The target is an acyl-CoA thioesterase from Xanthomonadales, or possibly one domain of it. The binding site is a stretch of β-sheet with small nonpolar side chains, bordered by serine-rich loops and basic residues.

Target sequence: MNDATPAHCYRMELSPRWGDLDAMNHVNNATYLRYLEEARIQWLNDQDTAWFDADNAPVLASATVNYRMPIEYPSRIAIELFALRIGTSSLTIGHRILDAGNGALHGDGHVVVVWIDRGSGKSSPLPEGIRRAAEKIARAE

Starting design, a 92-residue minibinder: GDEDDDEESEAEIAAVQAEFSAIVRPALLPDVDEQDFALLMSELEDFLRDGGDEEEDRALIRIFLKMYLPPEVVEAVADAVMEKIRDFRRRQ

Structure prediction before any mutation:
Amino acid sequence: MNDATPAHCYRMELSPRWGDLDAMNHVNNATYLRYLEEARIQWLNDQDTAWFDADNAPVLASATVNYRMPIEYPSRIAIELFALRIGTSSLTIGHRILDAGNGALHGDGHVVVVWIDRGSGKSSPLPEGIRRAAEKIARAE
Amino acid sequence: GDEDDDEESEAEIAAVQAEFSAIVRPALLPDVDEQDFALLMSELEDFLRDGGDEEEDRALIRIFLKMYLPPEVVEAVADAVMEKIRDFRRRQ
């Protein structure tokens, strides 16, 4: 109830699956990227606008994850996304991975997503609706 | 006040963007048209409007430049662009 949710973020919750774990009952570090991807896809799908088409699509250009506390099974986690930088063709999305109940920080970091013209391989502008959606979760530095 | 500061900032940004253009345009791949070039210039301009970590900014700039320049010049052009961003930031 008293989590310090940032004023401008997108929040998604999920529960790890048994198969996500290593032998120590910890979610495998690579799996954090899969959870973060799911959160981004859900955020994009929740918008009243297309985020890709036949000609233009986002690609993940980089990802940074800091591993703070292991995620164990069973558990419920929350992923919070916020826009750190909104560029012409790119979007830097910060993230926090939290225990959904007590707010303990499992991880944080950011990713960079770049919209690409599929035909040329060169960058293309953010779809306007996606720019507006990112502005709703923008965080002042 | 604030309106005068905004106009001066925009003029400084435009001047640095012109420097970006002078650095990048001679090195462009043959298939880059004017619309593609304008998008690249707008992307580089974004770094002037945002504060940021120099190492992260350079890594991003490299990603964009790789789409538009021959591989052999990307690092040198990235360094030159970062120098202009660094100089701009020092004047702020």
């Amino acid at each position: 109830m008293n989590d310090a949710t940032p004023a401008h973020c997108y929040r998604m919750e999920l529960s790890p699956r048994w198969g996500d774990l290593d032998a120590m009952n910890h979610v495998n570090n690579a799996t954090y990227l899969r959870y973060l991807e799911e959160a981004r896809i859900q955020w994009l799908n929740d918008q009243d606008t297309a985020w890709f088409d036949a000609d233009n699509a986002p690609v993940l250009a980089s990802a940074t994850v800091n591993y703070r506390m292991p995620i164990e099974y069973p558990s419920r986690i929350a992923i919070e996304l916020f826009a750190l930088r909104i560029g012409t063709s790119s979007l830097t999305i910060g993230h926090r991975i939290l225990d959904a109940g007590n707010g303990a920080l499992h991880g944080d970091g950011h990713v960079v997503v770049v919209w690409i013209d599929r035909g040329s391989g060169k960058s293309s502008p953010l779809p306007e609706g996606i720019r507006r959606a990112a502005e709703k979760i923008a965080r002042a530095e | 006040g604030d309106e005068d500061d905004d106009e001066e900032s925009e003029a400084e940004i435009a001047a640095v963007q012109a420097e970006f253009s002078a650095i990048v345009r001679p090195a462009l791949l043959p298939d880059v048209d004017e619309q593609d070039f304008a998008l690249l210039m707008s992307e580089l301009e974004d770094f002037l409007r945002d504060g940021g970590d120099e190492e992260e900014d350079r890594a991003l700039i490299r990603i964009f430049l790789k789409m538009y320049l021959p591989p052999e010049v990307v690092e040198a052009v990235a360094d030159a662009v970062m120098e202009k961003i660094r100089d701009f930031r020092r004047r702020q």

All structures and binding effects described here are computed, and none has been measured.

In the starting model, the binder's second helix runs along the target's Gly87–Ser90 segment, and its third helix covers the target's Ala61, Val112, Val114 and Ile116. Binder Asp31 and Asp50 form salt bridges with target Lys122 and Arg85, respectively. Every edit is to the binder, and each variant is compared with the running best, initially the starting design.

The double variant D31E/L60A ranks far worse. Binder Asp31, in a loop, pairs with target Lys122, while Leu60, in the third helix, rests on target Val112. Glutamate keeps the charge at greater length, and alanine removes most of a nonpolar side chain. The variant cannot be placed reliably on the target, and neither edit can be blamed individually.

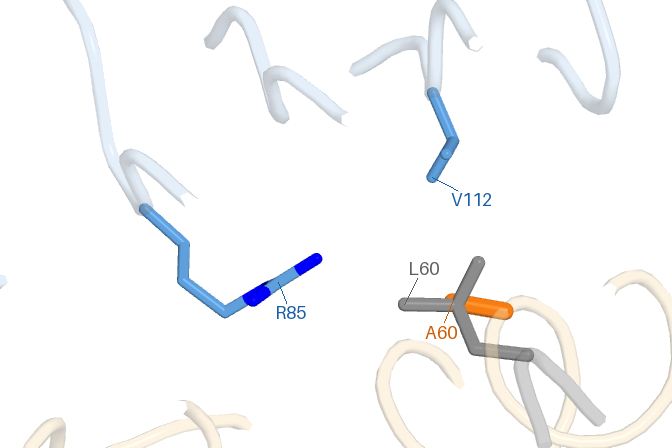
L60A near target Arg85 and Val112, with the old side chain in gray, the new one in orange and target residues in blue. Each close-up shows one of several predicted models, with close polar atoms joined by dashes; only those that persist from model to model count as bonds in the text.

With L60F alone, predicted affinity falls sharply. An aromatic ring replaces the leucine that meets target Val112, and no dependable binding mode emerges. The ring may be too bulky or rigid for this part of the sheet.

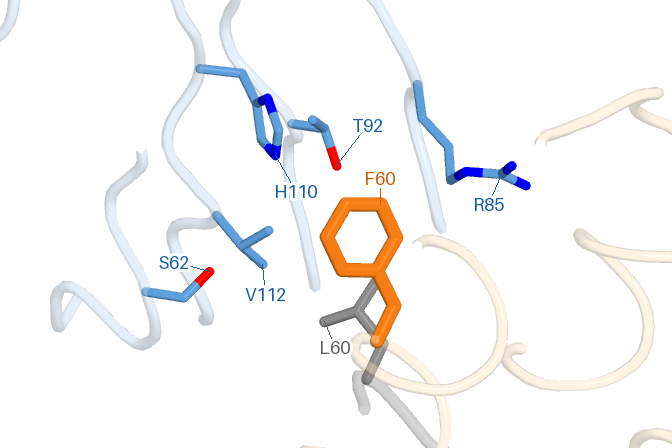
L60F with target Ser62, Arg85, Thr92, His110 and Val112.

F64T is predicted to be deleterious. Phe64, in the binder's third helix, lies against target Ser90, Val114 and Ser123, whereas threonine makes no lasting contact. Hydrogen bonds also shift: binder Glu43 gains target Ser123 but loses the Ser89 backbone, and binder Ser42 loses its bond to target Thr88. Threonine is probably too small to fill the space the ring leaves.

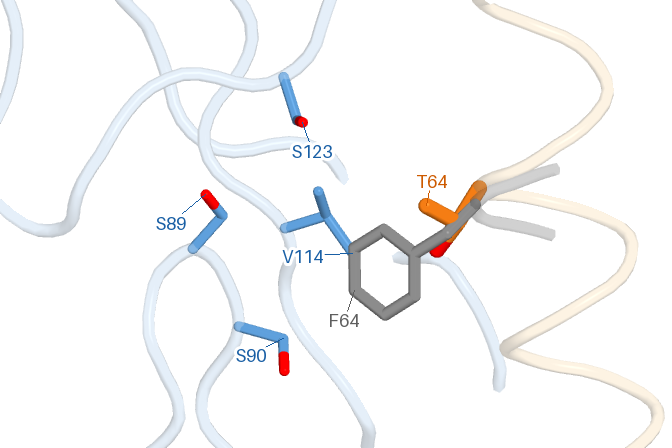
F64T with target Ser89, Ser90, Val114 and Ser123.

A11V leaves the ranking essentially unchanged and is not kept. The position lies in the binder's first helix, where neither alanine nor valine engages the target.

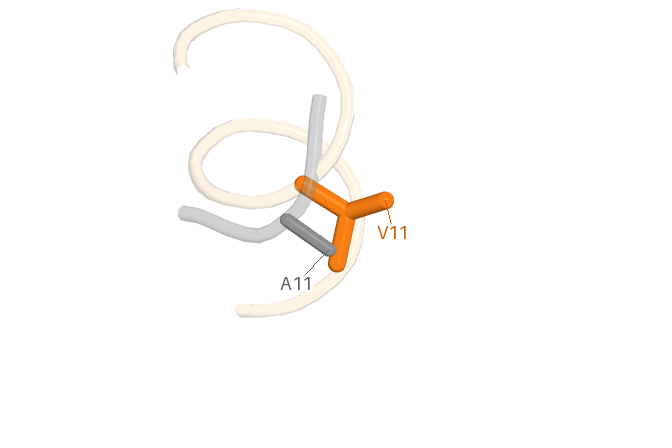
A11V, with no target residue close enough to be drawn.

S42A is predicted to be neutral, so serine stays. In the binder's second helix, Ser42 both touches target Thr88 and hydrogen-bonds to it, while alanine keeps only the touch. The hydroxyl seems dispensable, perhaps because binder Asp46 also bonds to Thr88.

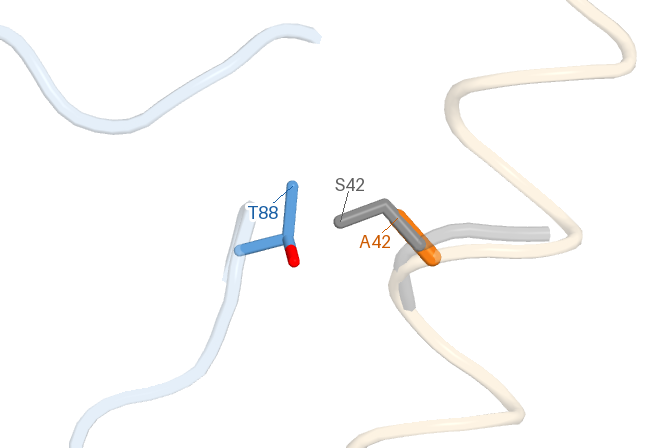
S42A beside target Thr88.

Together, F47H and F64K underperform badly in silico. Binder Phe47, in the second helix, leans on target Arg85, and Phe64 covers target Val114 and nearby serines. Both become more polar, and the model no longer settles on a clear complex. Burying lysine's charge against valine would be costly, although the paired edits do not isolate that effect.

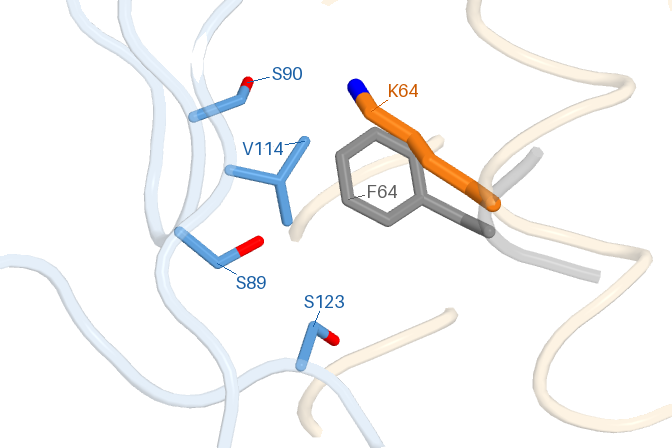
F64K with target Ser89, Ser90, Val114 and Ser123.

F64W ranks far worse. Tryptophan preserves aromatic character, yet the predicted placement on the target becomes uncertain. The space bounded by target Ser90, Val114 and Ser123 appears to suit a phenyl ring but not the larger indole.

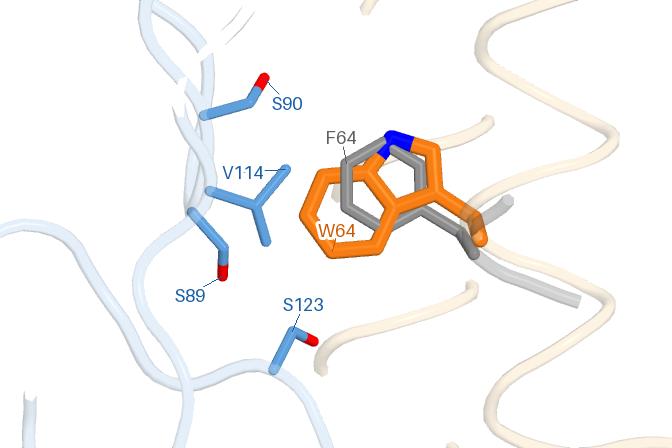
F64W with target Ser89, Ser90, Val114 and Ser123.

Combining D31S with I63K is predicted to be strongly deleterious. Serine lacks the charge that pairs binder Asp31 with target Lys122, and lysine puts a charge in the third helix where Ile63 meets target Ala61. Either change, or both, could explain why the variant has no trustworthy docked arrangement.

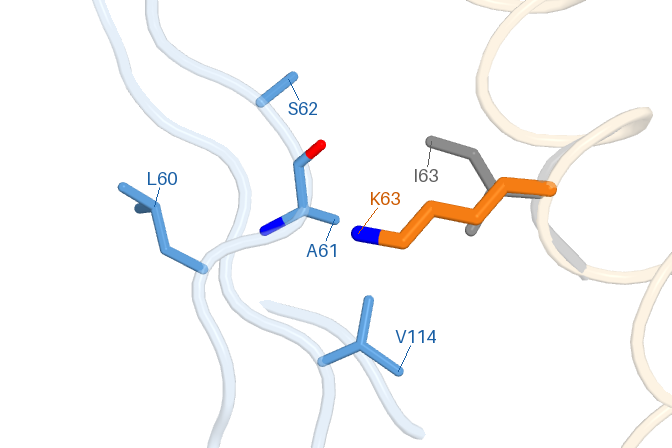
I63K, with the variant laid onto the earlier design's pose, near the target's Leu60, Ala61, Ser62 and Val114.

Predicted affinity drops steeply with E43Y. Glu43, in the binder's second helix, hydrogen-bonds to the backbone of target Thr88 and Ser89 and to Ser90. With tyrosine there, the complex is poorly defined. A carboxylate can accept hydrogen bonds from several loop donors at once, which a bulky, neutral phenol is unlikely to reproduce.

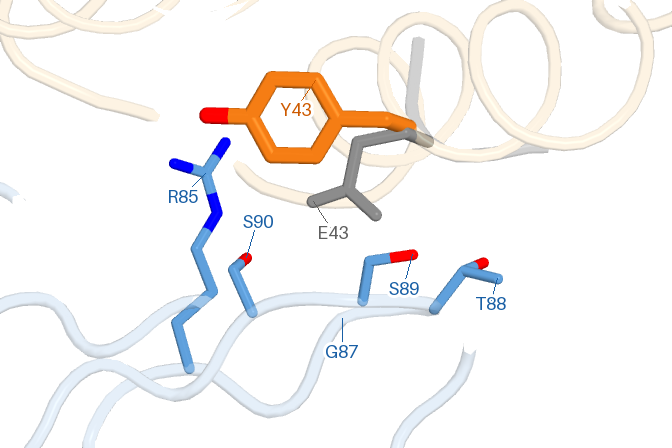
E43Y with target Arg85, Gly87, Thr88, Ser89 and Ser90.

L39Q ranks about level with the running best and is not adopted. Leu39, in the binder's second helix, touches target Pro125, and glutamine extends the contact to Ser123 and Ser124. Binder Glu43 gains a hydrogen bond to target Ser123, but binder Ser42 loses its bond to Thr88, and binder Arg89 approaches the like-charged target Arg85. These gains and losses may cancel.

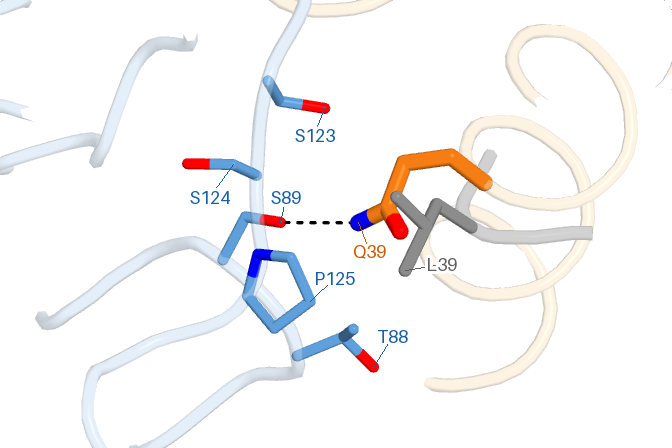
L39Q with target Thr88, Ser89, Ser123, Ser124 and Pro125.

F64S underperforms by a wide margin in silico. A small hydroxyl side chain replaces the ring over target Val114, and no convincing complex results. As with threonine, the likely cost is an unfilled space in the interface.

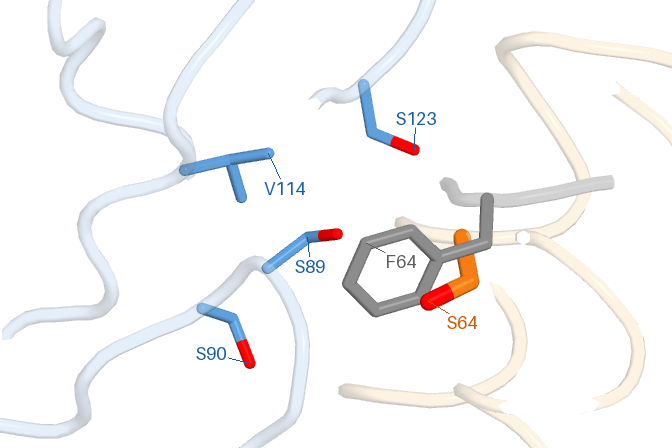
F64S with target Ser89, Ser90, Val114 and Ser123.

The pair D50Q and I63F ranks better and becomes the running best. In a binder loop, Asp50 gives up its salt bridge with target Arg85, and Gln50 instead lies along that arginine and hydrogen-bonds to the backbone of target Ile86. Phe63 keeps isoleucine's contact with target Ala61 and also reaches Val114, plausibly covering more of the nonpolar sheet. The gain comes despite binder Arg89 moving near target Arg85, and it cannot be assigned to either edit alone.

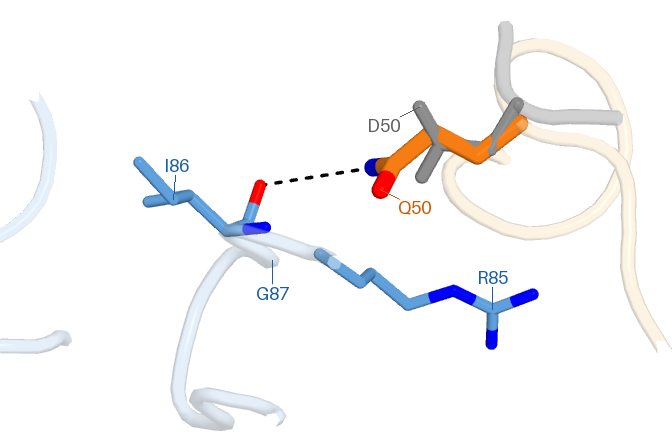
D50Q with target Arg85, Ile86 and Gly87.

Predicted affinity rises with L39I, which is carried forward. In the running best, binder Leu39 touches target Ser124 and Pro125, while isoleucine touches only the proline. The like-charge approach of binder Arg89 to target Arg85 disappears, but so does a salt bridge from binder Asp57 to the same arginine. The branched side chain may fit the proline more snugly, though the contacts do not clearly explain the gain.

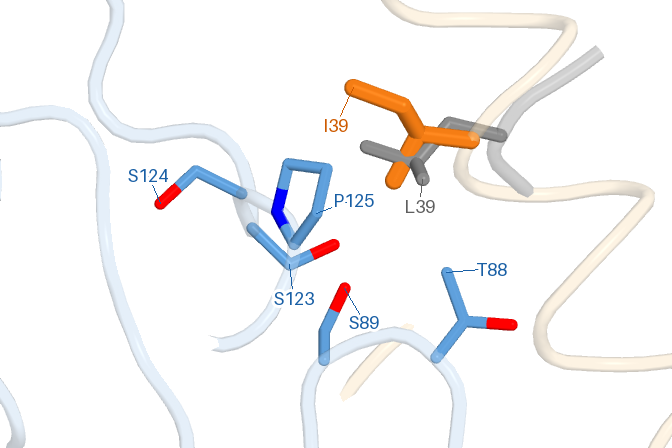
L39I with target Thr88, Ser89, Ser123, Ser124 and Pro125.

L60F, now on the updated running best, ranks far worse. The ring keeps leucine's contact with target Val112 and adds Ser90. However, binder Glu43 no longer sits snugly against target Thr88 and Ser89, and binder Gln50 loses its hydrogen bond to the Ile86 backbone. This suggests that extra bulk here pushes the binder off the neighboring loop, which would also fit the earlier L60F result.

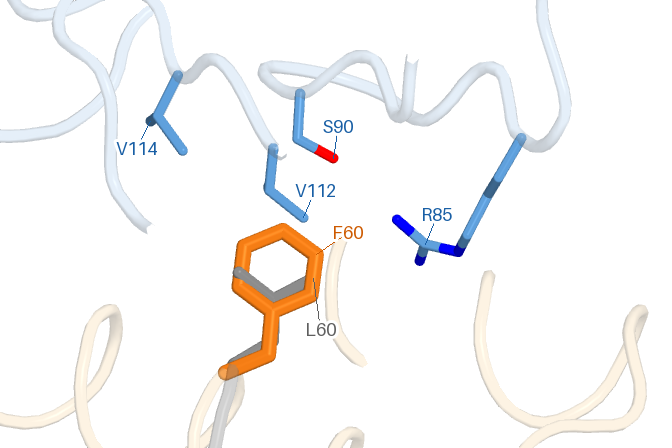
L60F with target Arg85, Ser90, Val112 and Val114.

E43D outperforms the running best in silico and replaces it. Binder Glu43 lies against target Thr88 and Ser89 and bonds to the Ser89 backbone. Aspartate keeps that bond and adds hydrogen bonds to the Ser89 and Ser123 side chains. Binder Asp57 also regains its salt bridge with target Arg85, and binder Phe63 reaches target Val59. Unlike tyrosine, aspartate retains the carboxylate, and its shorter reach may let the binder sit closer.

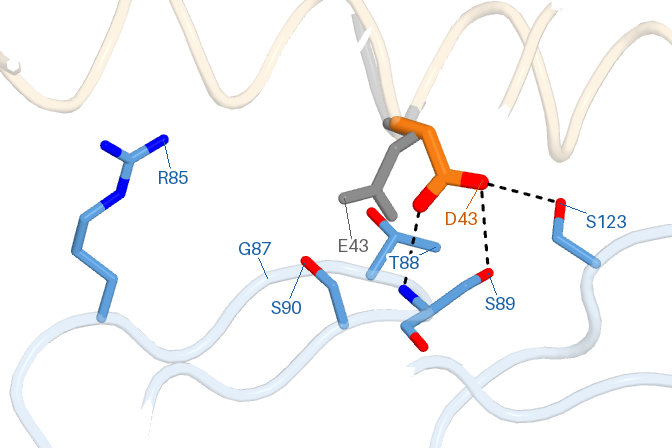
E43D with target Arg85, Gly87, Thr88, Ser89, Ser90 and Ser123.

Q35D is predicted to be neutral and is not retained. Although the position is in the binder's second helix, neither glutamine nor aspartate holds a contact with the target, so the added charge has no evident partner.

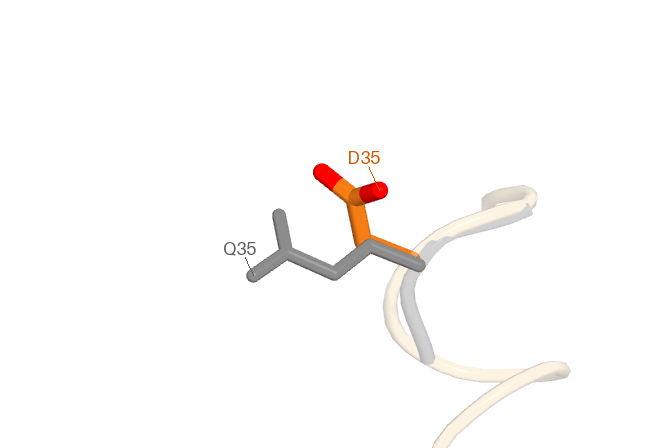
Q35D, with no target residue near enough to be drawn.

The best design overall carries L39I, E43D, D50Q and I63F. It ranks far better than the starting design, and its interface is predicted with confidence.

Final sequence: GDEDDDEESEAEIAAVQAEFSAIVRPALLPDVDEQDFAILMSDLEDFLRQGGDEEEDRALIRFFLKMYLPPEVVEAVADAVMEKIRDFRRRQ

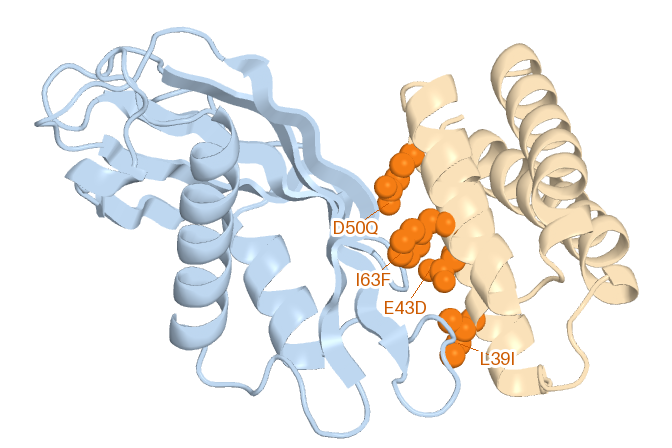
The final complex, with the target in pale blue, the binder in pale orange and side chains that differ from the start as orange spheres.

The predictions favor a binder that covers the target's sheet with nonpolar side chains of well-matched size. These are Leu60 on target Val112, Phe64 on target Val114 and Ser123, and Phe63 across target Val59, Ala61 and Val114, although Phe63 is tested only together with Gln50. Binder Met67 extends the cover to target Ile116, and isoleucine is the preferred residue at binder position 39, against target Pro125.

At the target's loops, the predictions favor a short carboxylate at binder position 43, bridging target Ser89 and Ser123. Binder Asp46 and Tyr68, neither of them varied, bond to target Thr88 and Ser123, respectively. At the edges, binder Asp31 pairs with target Lys122 and binder Asp57 with target Arg85, while binder Gln50 bonds to both Arg85 and the Ile86 backbone. Binder positions 11 and 35, and the hydroxyl at 42, appear to matter little.

The changes to avoid are phenylalanine at binder position 60, tyrosine at 43, and either tryptophan or a small polar residue at 64. Lysine at 63 or 64, facing the nonpolar sheet, also looks unfavorable, though that evidence comes only from double variants.